# A Minibinder on the Helices of LYR Motif-Containing Protein 4

The surface covered by the binder ran along the helices of LYR motif-containing protein 4, from teleost fish, and extended onto neighboring loops. It presented a mixture of nonpolar, polar and charged side chains.

Target sequence: MASCSRAQVISLYRMLMKESKKFPSYNYRTYALRRVKDGFRENLHVDNPRTLDLLINQARENLAVIKRQVSIGHLYSAQRTVVEKEPHL

Starting minibinder, 72 residues: PPESDMTNEQLLRREYGSEEGFLEAMDRSTGAATATLFELAMHADAEPGMSDEEIRRRAEVFIDEFMREFKQ

The predicted pose of the binder on its target:
């Protein structure tokens, strides 16, 4: 029987925070972190729980999408920094 | 053309349409991840016979403990 443990939730949370902190620009990083906080408040009333297997798979997919977004953000930010003549933003 | 030949702006535009599209996609992905995490927290702390309100309150406390590490 598949079950969600506290350790699994902590691991997924740590991965989410780790990836969100990798966004290279202050604006992207601040937006991602604020969105996480606001998302908890928006989900206080969720009442149709999905199966645990679906939730775990959804979390993996969400993390993969965020990892790709971080990669694209790094490429974009590095090019903008060179064009802006400043070492970073 | 291969991605190695594209500028970073061209890659972002192909993948997300625009910088605004990238920000919107980032909003959706972080929101979806947070919603999924909240639902998982509800499963992790649920007990037989516990009311839905108490389950949600425990999940909120559980998540808030992690969010305190995010002081920036």
């Amino acid at each position: 029987m598949a079950s969600c443990s506290r350790a699994q939730v902590i691991s997924l949370y740590r991965m989410l925070m780790k990836e969100s902190k990798k966004f290279p620009s202050y604006n992207y990083r601040t937006y991602a972190l604020r969105r996480v906080k606001d998302g908890f408040r928006e989900n206080l009333h969720v009442d149709n729980p999905r199966t645990l297997d679906l939730l775990i798979n959804q979390a993996r997919e969400n993390l993969a999408v965020i990892k790709r977004q971080v990669s694209i953000g790094h490429l974009y930010s590095a090019q903008r920094t060179v064009v802006e003549k400043e070492p970073h933003l | 053309p291969p991605e190695s030949d594209m500028t970073n702006e061209q890659l972002l535009r192909r993948e997300y349409g625009s910088e605004e599209g990238f920000l919107e996609a980032m909003d959706r992905s972080t929101g979806a991840a947070t919603a999924t995490l909240f639902e998982l927290a509800m499963h992790a702390d649920a007990e037989p016979g516990m009311s839905d309100e108490e389950i949600r309150r425990r999940a909120e406390v559980f998540i808030d403990e992690f969010m305190r590490e995010f002081k920036q």

Each variant made one replacement in the running best, initially the starting design. All structures, and the direction of every change in binding, were computed predictions that no measurement confirmed.

## The binder's three helices

The first variant replaced E with A at position 15, in helix 1. The starting design could not be placed reliably on the target, so the glutamate had no assignable partners. Predicted binding stayed about the same, and the placement remained uncertain.

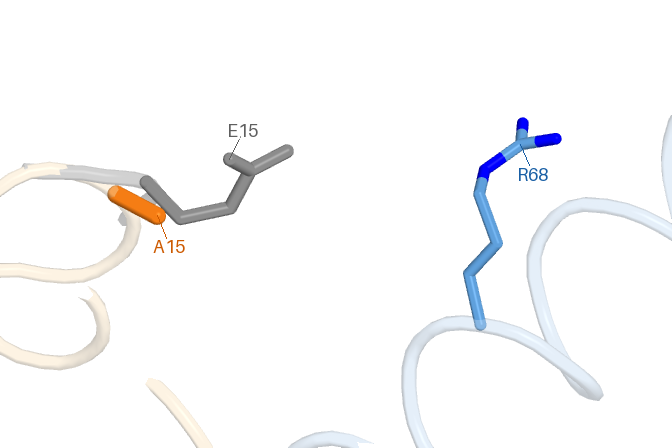
E to A at position 15 is shown with target R68, with the old side chain gray, the new one orange and the target blue. Each close-up shows one of several predicted models, with close polar atoms joined by dashes; the text counts only contacts that most of the models share.

In helix 3, I to A at position 63 shortened a nonpolar side chain whose contacts were likewise unknown. Little change in affinity was expected. Again no dependable arrangement emerged, and the starting design was retained.

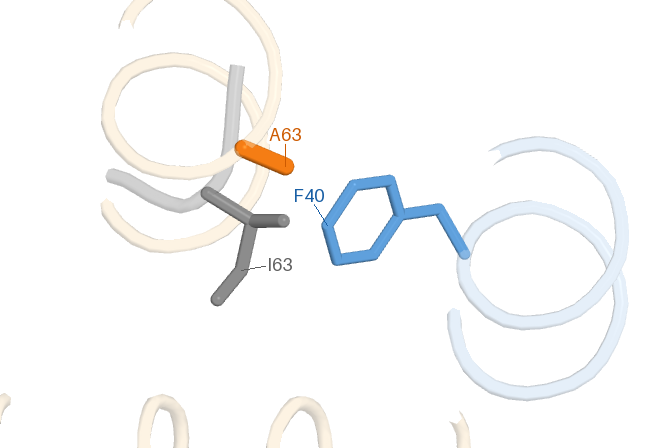
I to A at position 63 is shown with target F40.

A to L at position 41 enlarged a helix 2 residue, also without defined partners. This was predicted to leave binding essentially unchanged. Although the leucine lay against target R6 and V9, those contacts brought no evident advantage, and it was not kept.

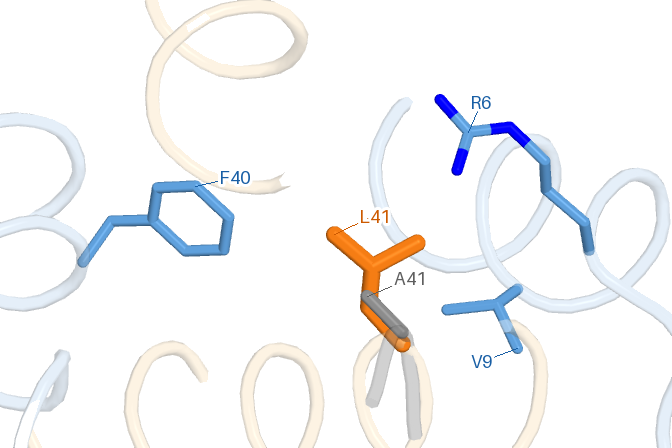
A to L at position 41 appears with target R6, V9 and F40.

R to E at position 56 reversed a charge in helix 3, where the arginine's contacts were unresolved. The replacement was predicted to weaken binding and was dropped. With neither complex reliably modelled, no structural explanation was available.

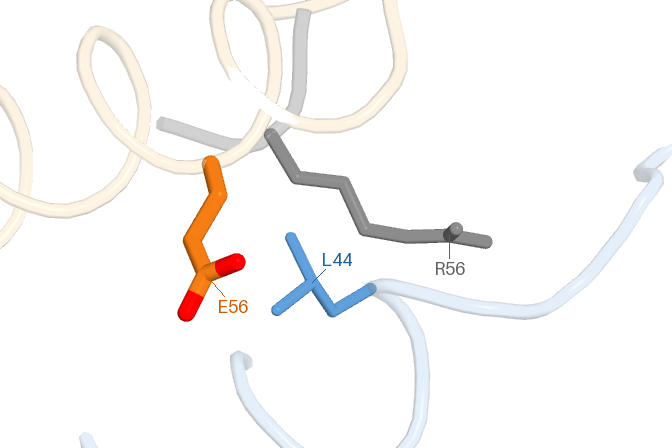
R to E at position 56 appears with target L44, the old binder superimposed on the new pose.

F to M at position 66 exchanged a helix 3 aromatic ring, its partners also undefined, for a flexible thioether chain. It was predicted to strengthen binding greatly, and the variant became the running best. The methionine rested against target V9, I10 and Y13. It may have adapted to this nonpolar helical face more readily than a rigid ring could.

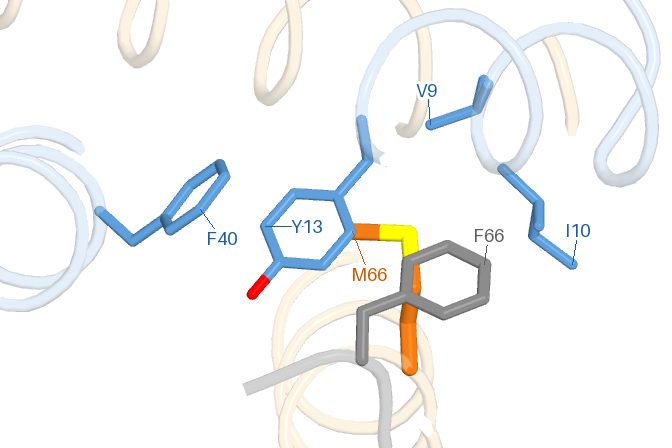
F to M at position 66 is shown with target V9, I10, Y13 and F40.

## The target's F40 region and C-terminal helix

Binder F38, in helix 2, touched target F40, N43, L44 and V46. Changing F to I at position 38 was expected to reduce affinity, so phenylalanine stayed. Isoleucine reached only F40 and N43; elsewhere, binder M67 met target K37 and binder T30 left target R35. The branched side chain may have fitted this junction of helix and loop poorly.

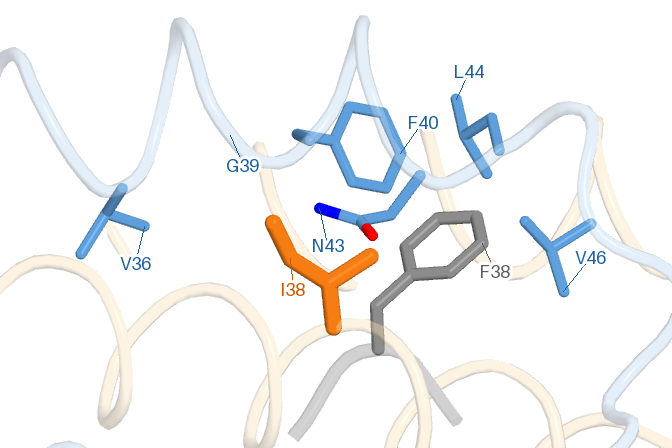
F to I at position 38 appears with target F40, N43, L44 and V46.

N to G at position 8 removed a helix 1 side chain that lay against target L75, Y76 and Q79. The asparagine also hydrogen-bonded to the L75 backbone and, through its own backbone, to Q79. The replacement was predicted to strengthen binding and was carried forward. Glycine only grazed those residues, while binder M67 gained contact with target K37. Less bulk, or more backbone freedom, perhaps let the binder settle more comfortably.

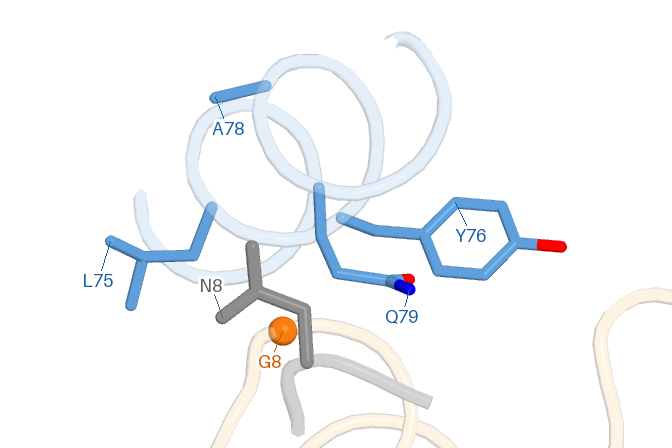
N to G at position 8 is shown with target L75, Y76, A78 and Q79.

On this new running best, F to L at position 38 again removed the ring adjoining target F40, N43, L44 and V46. Weaker binding was predicted, and the variant was set aside. Leucine retained all but V46, and binder E9 gained a hydrogen bond to target Q79. As with isoleucine, a branched aliphatic shape seemed a poor substitute for a flat ring.

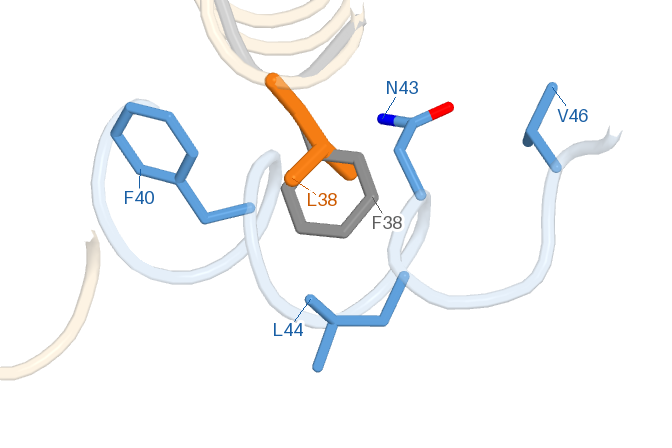
F to L at position 38 appears with target F40, N43, L44 and V46.

Binder Y16 lay against target Q69 and I72. Y to E at position 16 was expected to reduce affinity sharply and was not adopted. Glutamate found no lasting partner. Binder E15 also lost its salt bridge to target R68, and binder E19 its hydrogen bonds to target Y28 and Y76. New contacts from binder L11 and L12 to target I72, and binder F22 to target F23, did not compensate. The tyrosine probably helped position this whole region.

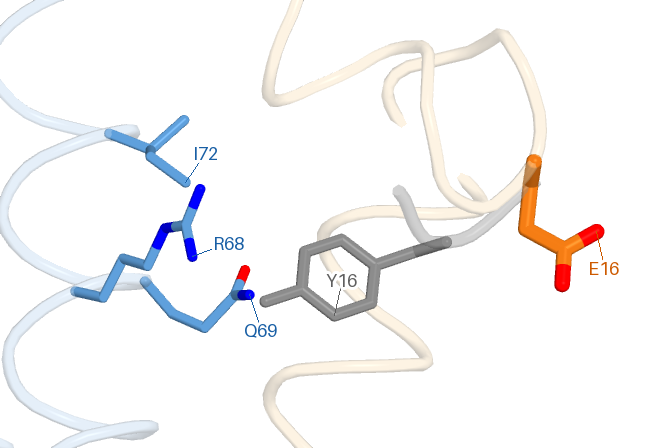
Y to E at position 16 is shown with target R68, Q69 and I72.

## The target's N-terminal helix

A to L at position 41 was tried again, now in a binder whose alanine just brushed target V9. This time it was predicted to weaken binding greatly, and alanine remained. Leucine pressed against V9, but binder F62 and M66 both lost that residue, and binder M26 lost target A32. Leucine probably competed with helix 3 for space, a cost that would not have shown in the earlier, unsettled complex.

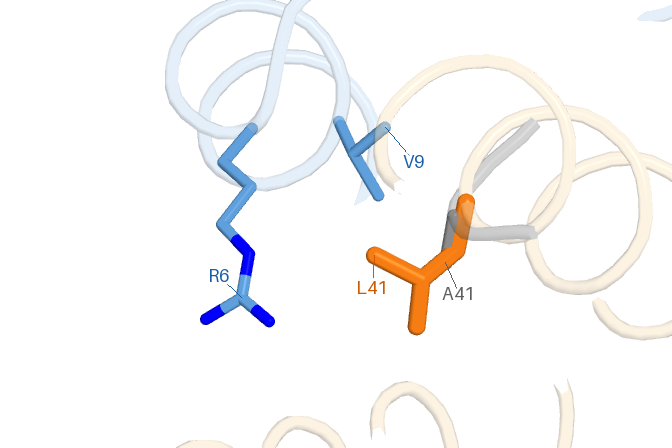
A to L at position 41 appears with target R6 and V9.

L to I at position 37 moved the branch point of a side chain touching target L12, Y13 and F40. Expected affinity hardly changed, and leucine was retained. Isoleucine traded Y13 for target L16, while binder A41 gained target V9 and binder M67 lost target K37. These exchanges apparently balanced out.

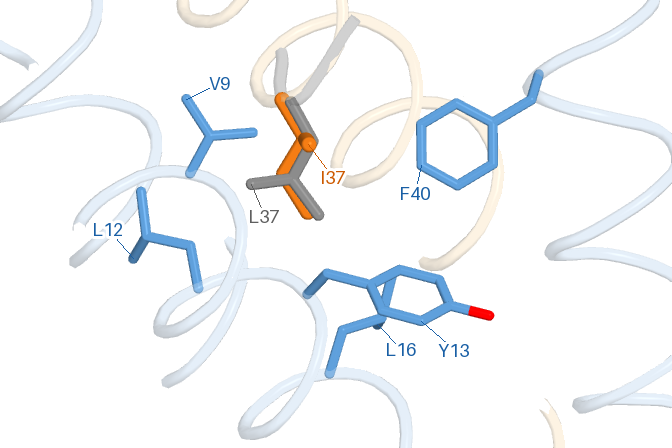
L to I at position 37 is shown with target L12, Y13, L16 and F40.

## Binder helix 1

G to A at position 8 added a methyl group where glycine skimmed target L75, Y76 and Q79. The addition was predicted to weaken binding, so glycine stayed. Alanine made fuller contact with all three and restored the backbone hydrogen bond to Q79, but binder E19 no longer packed against target Y28. Both alanine and asparagine thus touched more and fared worse than glycine, suggesting that a side chain here disturbed the wider fit.

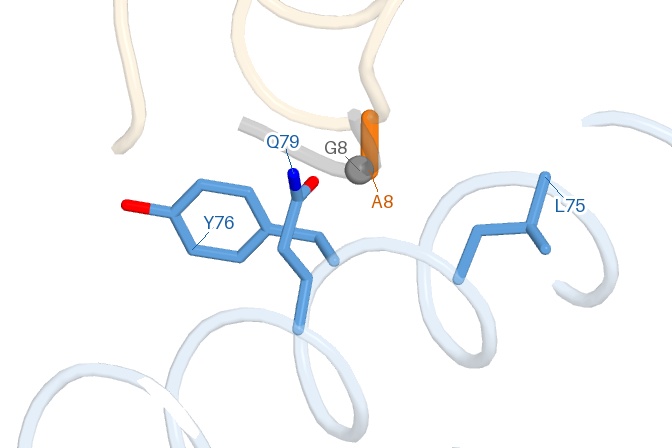
G to A at position 8 appears with target L75, Y76 and Q79.

Binder E15 formed a salt bridge with target R68 and leaned on target I72. Shortening it, E to D at position 15, was expected to reduce affinity, and the running best stood. Aspartate kept the salt bridge but lost I72, and binder M26 lost target A32. Glutamate's extra methylene probably supplied useful reach and packing. Alanine's earlier neutrality may have reflected the lack of a settled interface.

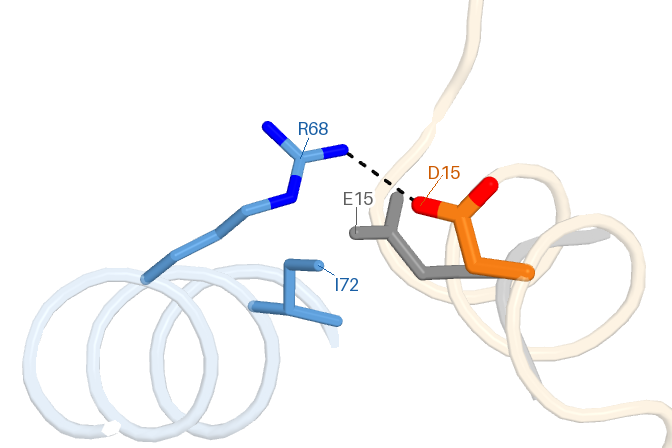
E to D at position 15 is shown with target R68 and I72.

## Binder helix 2

F to A at position 38 removed the ring that contacted target F40, N43, L44 and V46. Binding was predicted to remain about the same, and phenylalanine was kept. Alanine touched only N43, but binder A35 also reached N43, and binder M42 and I63 reached L44. Meanwhile, binder E15 lost target I72 and binder M26 lost target A32. Neighbors apparently filled the space around alanine, a compensation that the bulkier isoleucine and leucine may have blocked.

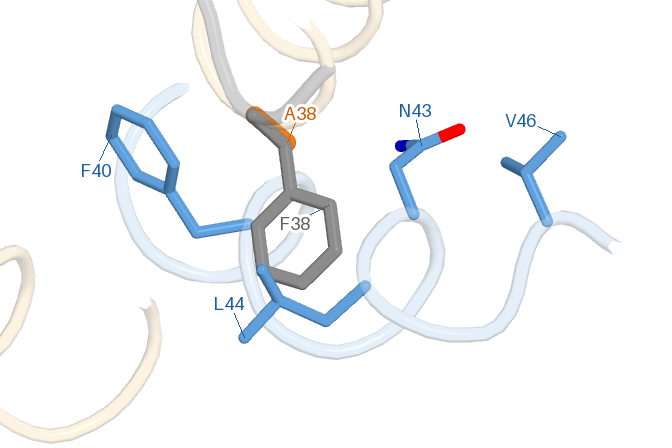
F to A at position 38 appears with target F40, N43, L44 and V46.

T to L at position 30 replaced a small polar residue touching target V36. This was expected to enhance affinity, and the variant became the running best. Leucine spanned target A32, R35 and I66, plausibly burying more nonpolar surface between the target's helices. Binder F70 also gained target I10, and the backbone of binder Q72 hydrogen-bonded to target K21, although binder M26 lost target Y28 and A32.

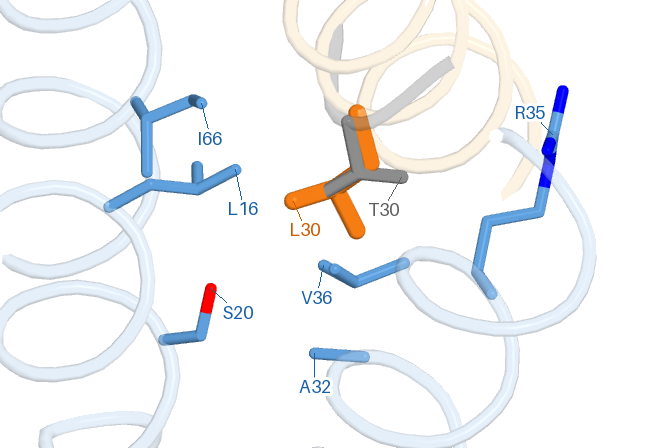
T to L at position 30 is shown with target A32, R35, V36 and I66.

## Binder helix 3 and the adjoining part of helix 2

Binder F62 rested on target R6, V9 and I10. Adding a hydroxyl, F to Y at position 62, was predicted to weaken binding and was not carried forward. Tyrosine kept R6 and V9, but both it and binder F70 lost I10, and binder Q72 lost its bond to target K21. Binder L37 and F38 gained target L16 and L44, respectively. The polar hydroxyl may have shifted the ring away from a nonpolar seat.

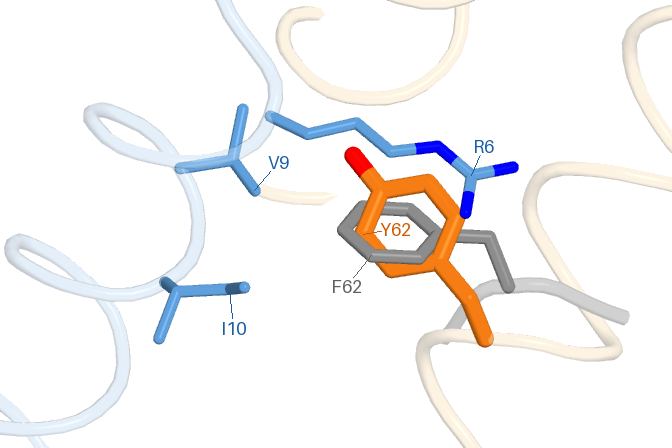
F to Y at position 62 appears with target R6, V9 and I10.

E to R at position 60 reversed the charge of a residue with no persistent target contact. No appreciable change in affinity was expected, and glutamate stayed. Arginine lay against target R41, bringing like charges together. Binder R56 lost its packing and hydrogen bond with target L44, and binder Q72 its bond to target K21. The contacts did not explain why these changes cost so little.

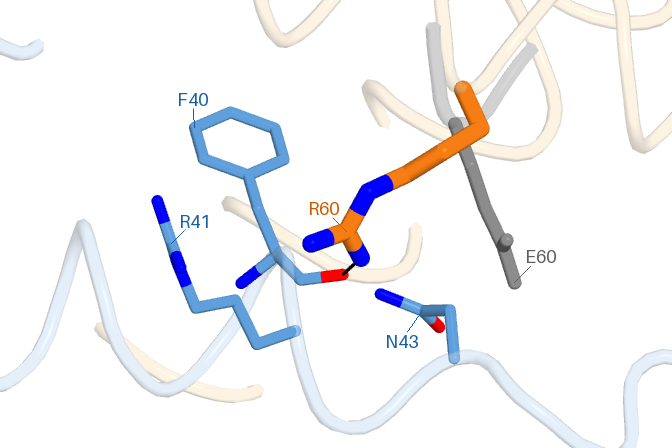
E to R at position 60 is shown with target F40, R41 and N43.

L to W at position 40 enlarged a helix 2 side chain that touched target C4 and L55. The prediction was for weaker binding, so leucine remained. Tryptophan left C4 and contacted target Q8, V9, L12, L52, L55 and I56. Despite this broader reach, the indole may have been too bulky to sit between the target's helices without strain.

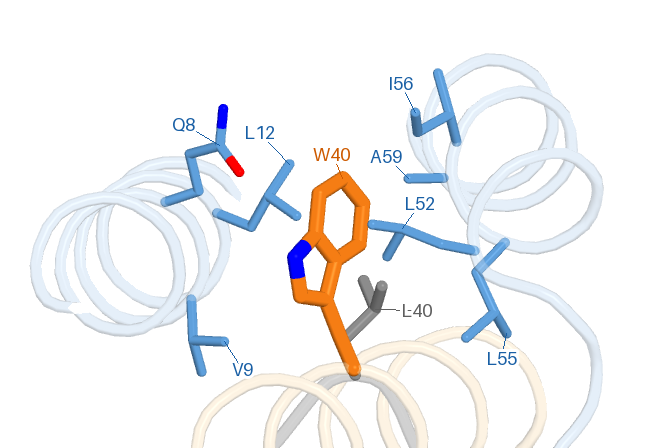
L to W at position 40 appears with target Q8, V9, L12, L52, L55 and I56.

## The whole interface

The best design overall combined F to M at position 66, N to G at position 8 and T to L at position 30. It was predicted to bind far more strongly than the starting design, with a confidently modelled interface.

Final sequence: PPESDMTGEQLLRREYGSEEGFLEAMDRSLGAATATLFELAMHADAEPGMSDEEIRRRAEVFIDEMMREFKQ

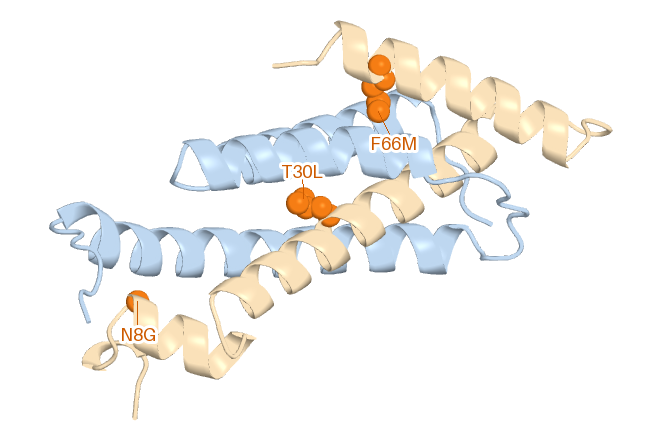
The whole final complex shows the target in pale blue, the binder in pale orange and the side chains differing from the start as orange spheres.

The predictions favored well-fitted nonpolar side chains on the target's helical faces. The patch around target V9, I10 and Y13 suited a flexible methionine at binder position 66 beside phenylalanine at 62. Leucine at binder position 30 bridged target A32, R35 and I66, while position 37 accepted leucine or isoleucine. Near target R68, Q69 and I72, the preferred binder residues were tyrosine at 16 and glutamate at 15, which combined a salt bridge with packing.

Elsewhere the predictions favored restraint in the binder: glycine at 8, alanine at 41 and leucine rather than tryptophan at 40. Position 38 accepted phenylalanine or alanine but disfavored isoleucine and leucine. Also to be avoided were aspartate at 15, glutamate at 16, tyrosine at 62 and, on less certain structural grounds, glutamate at 56. Added contact at one position was a poor guide to predicted affinity, particularly when it displaced neighbors from the target.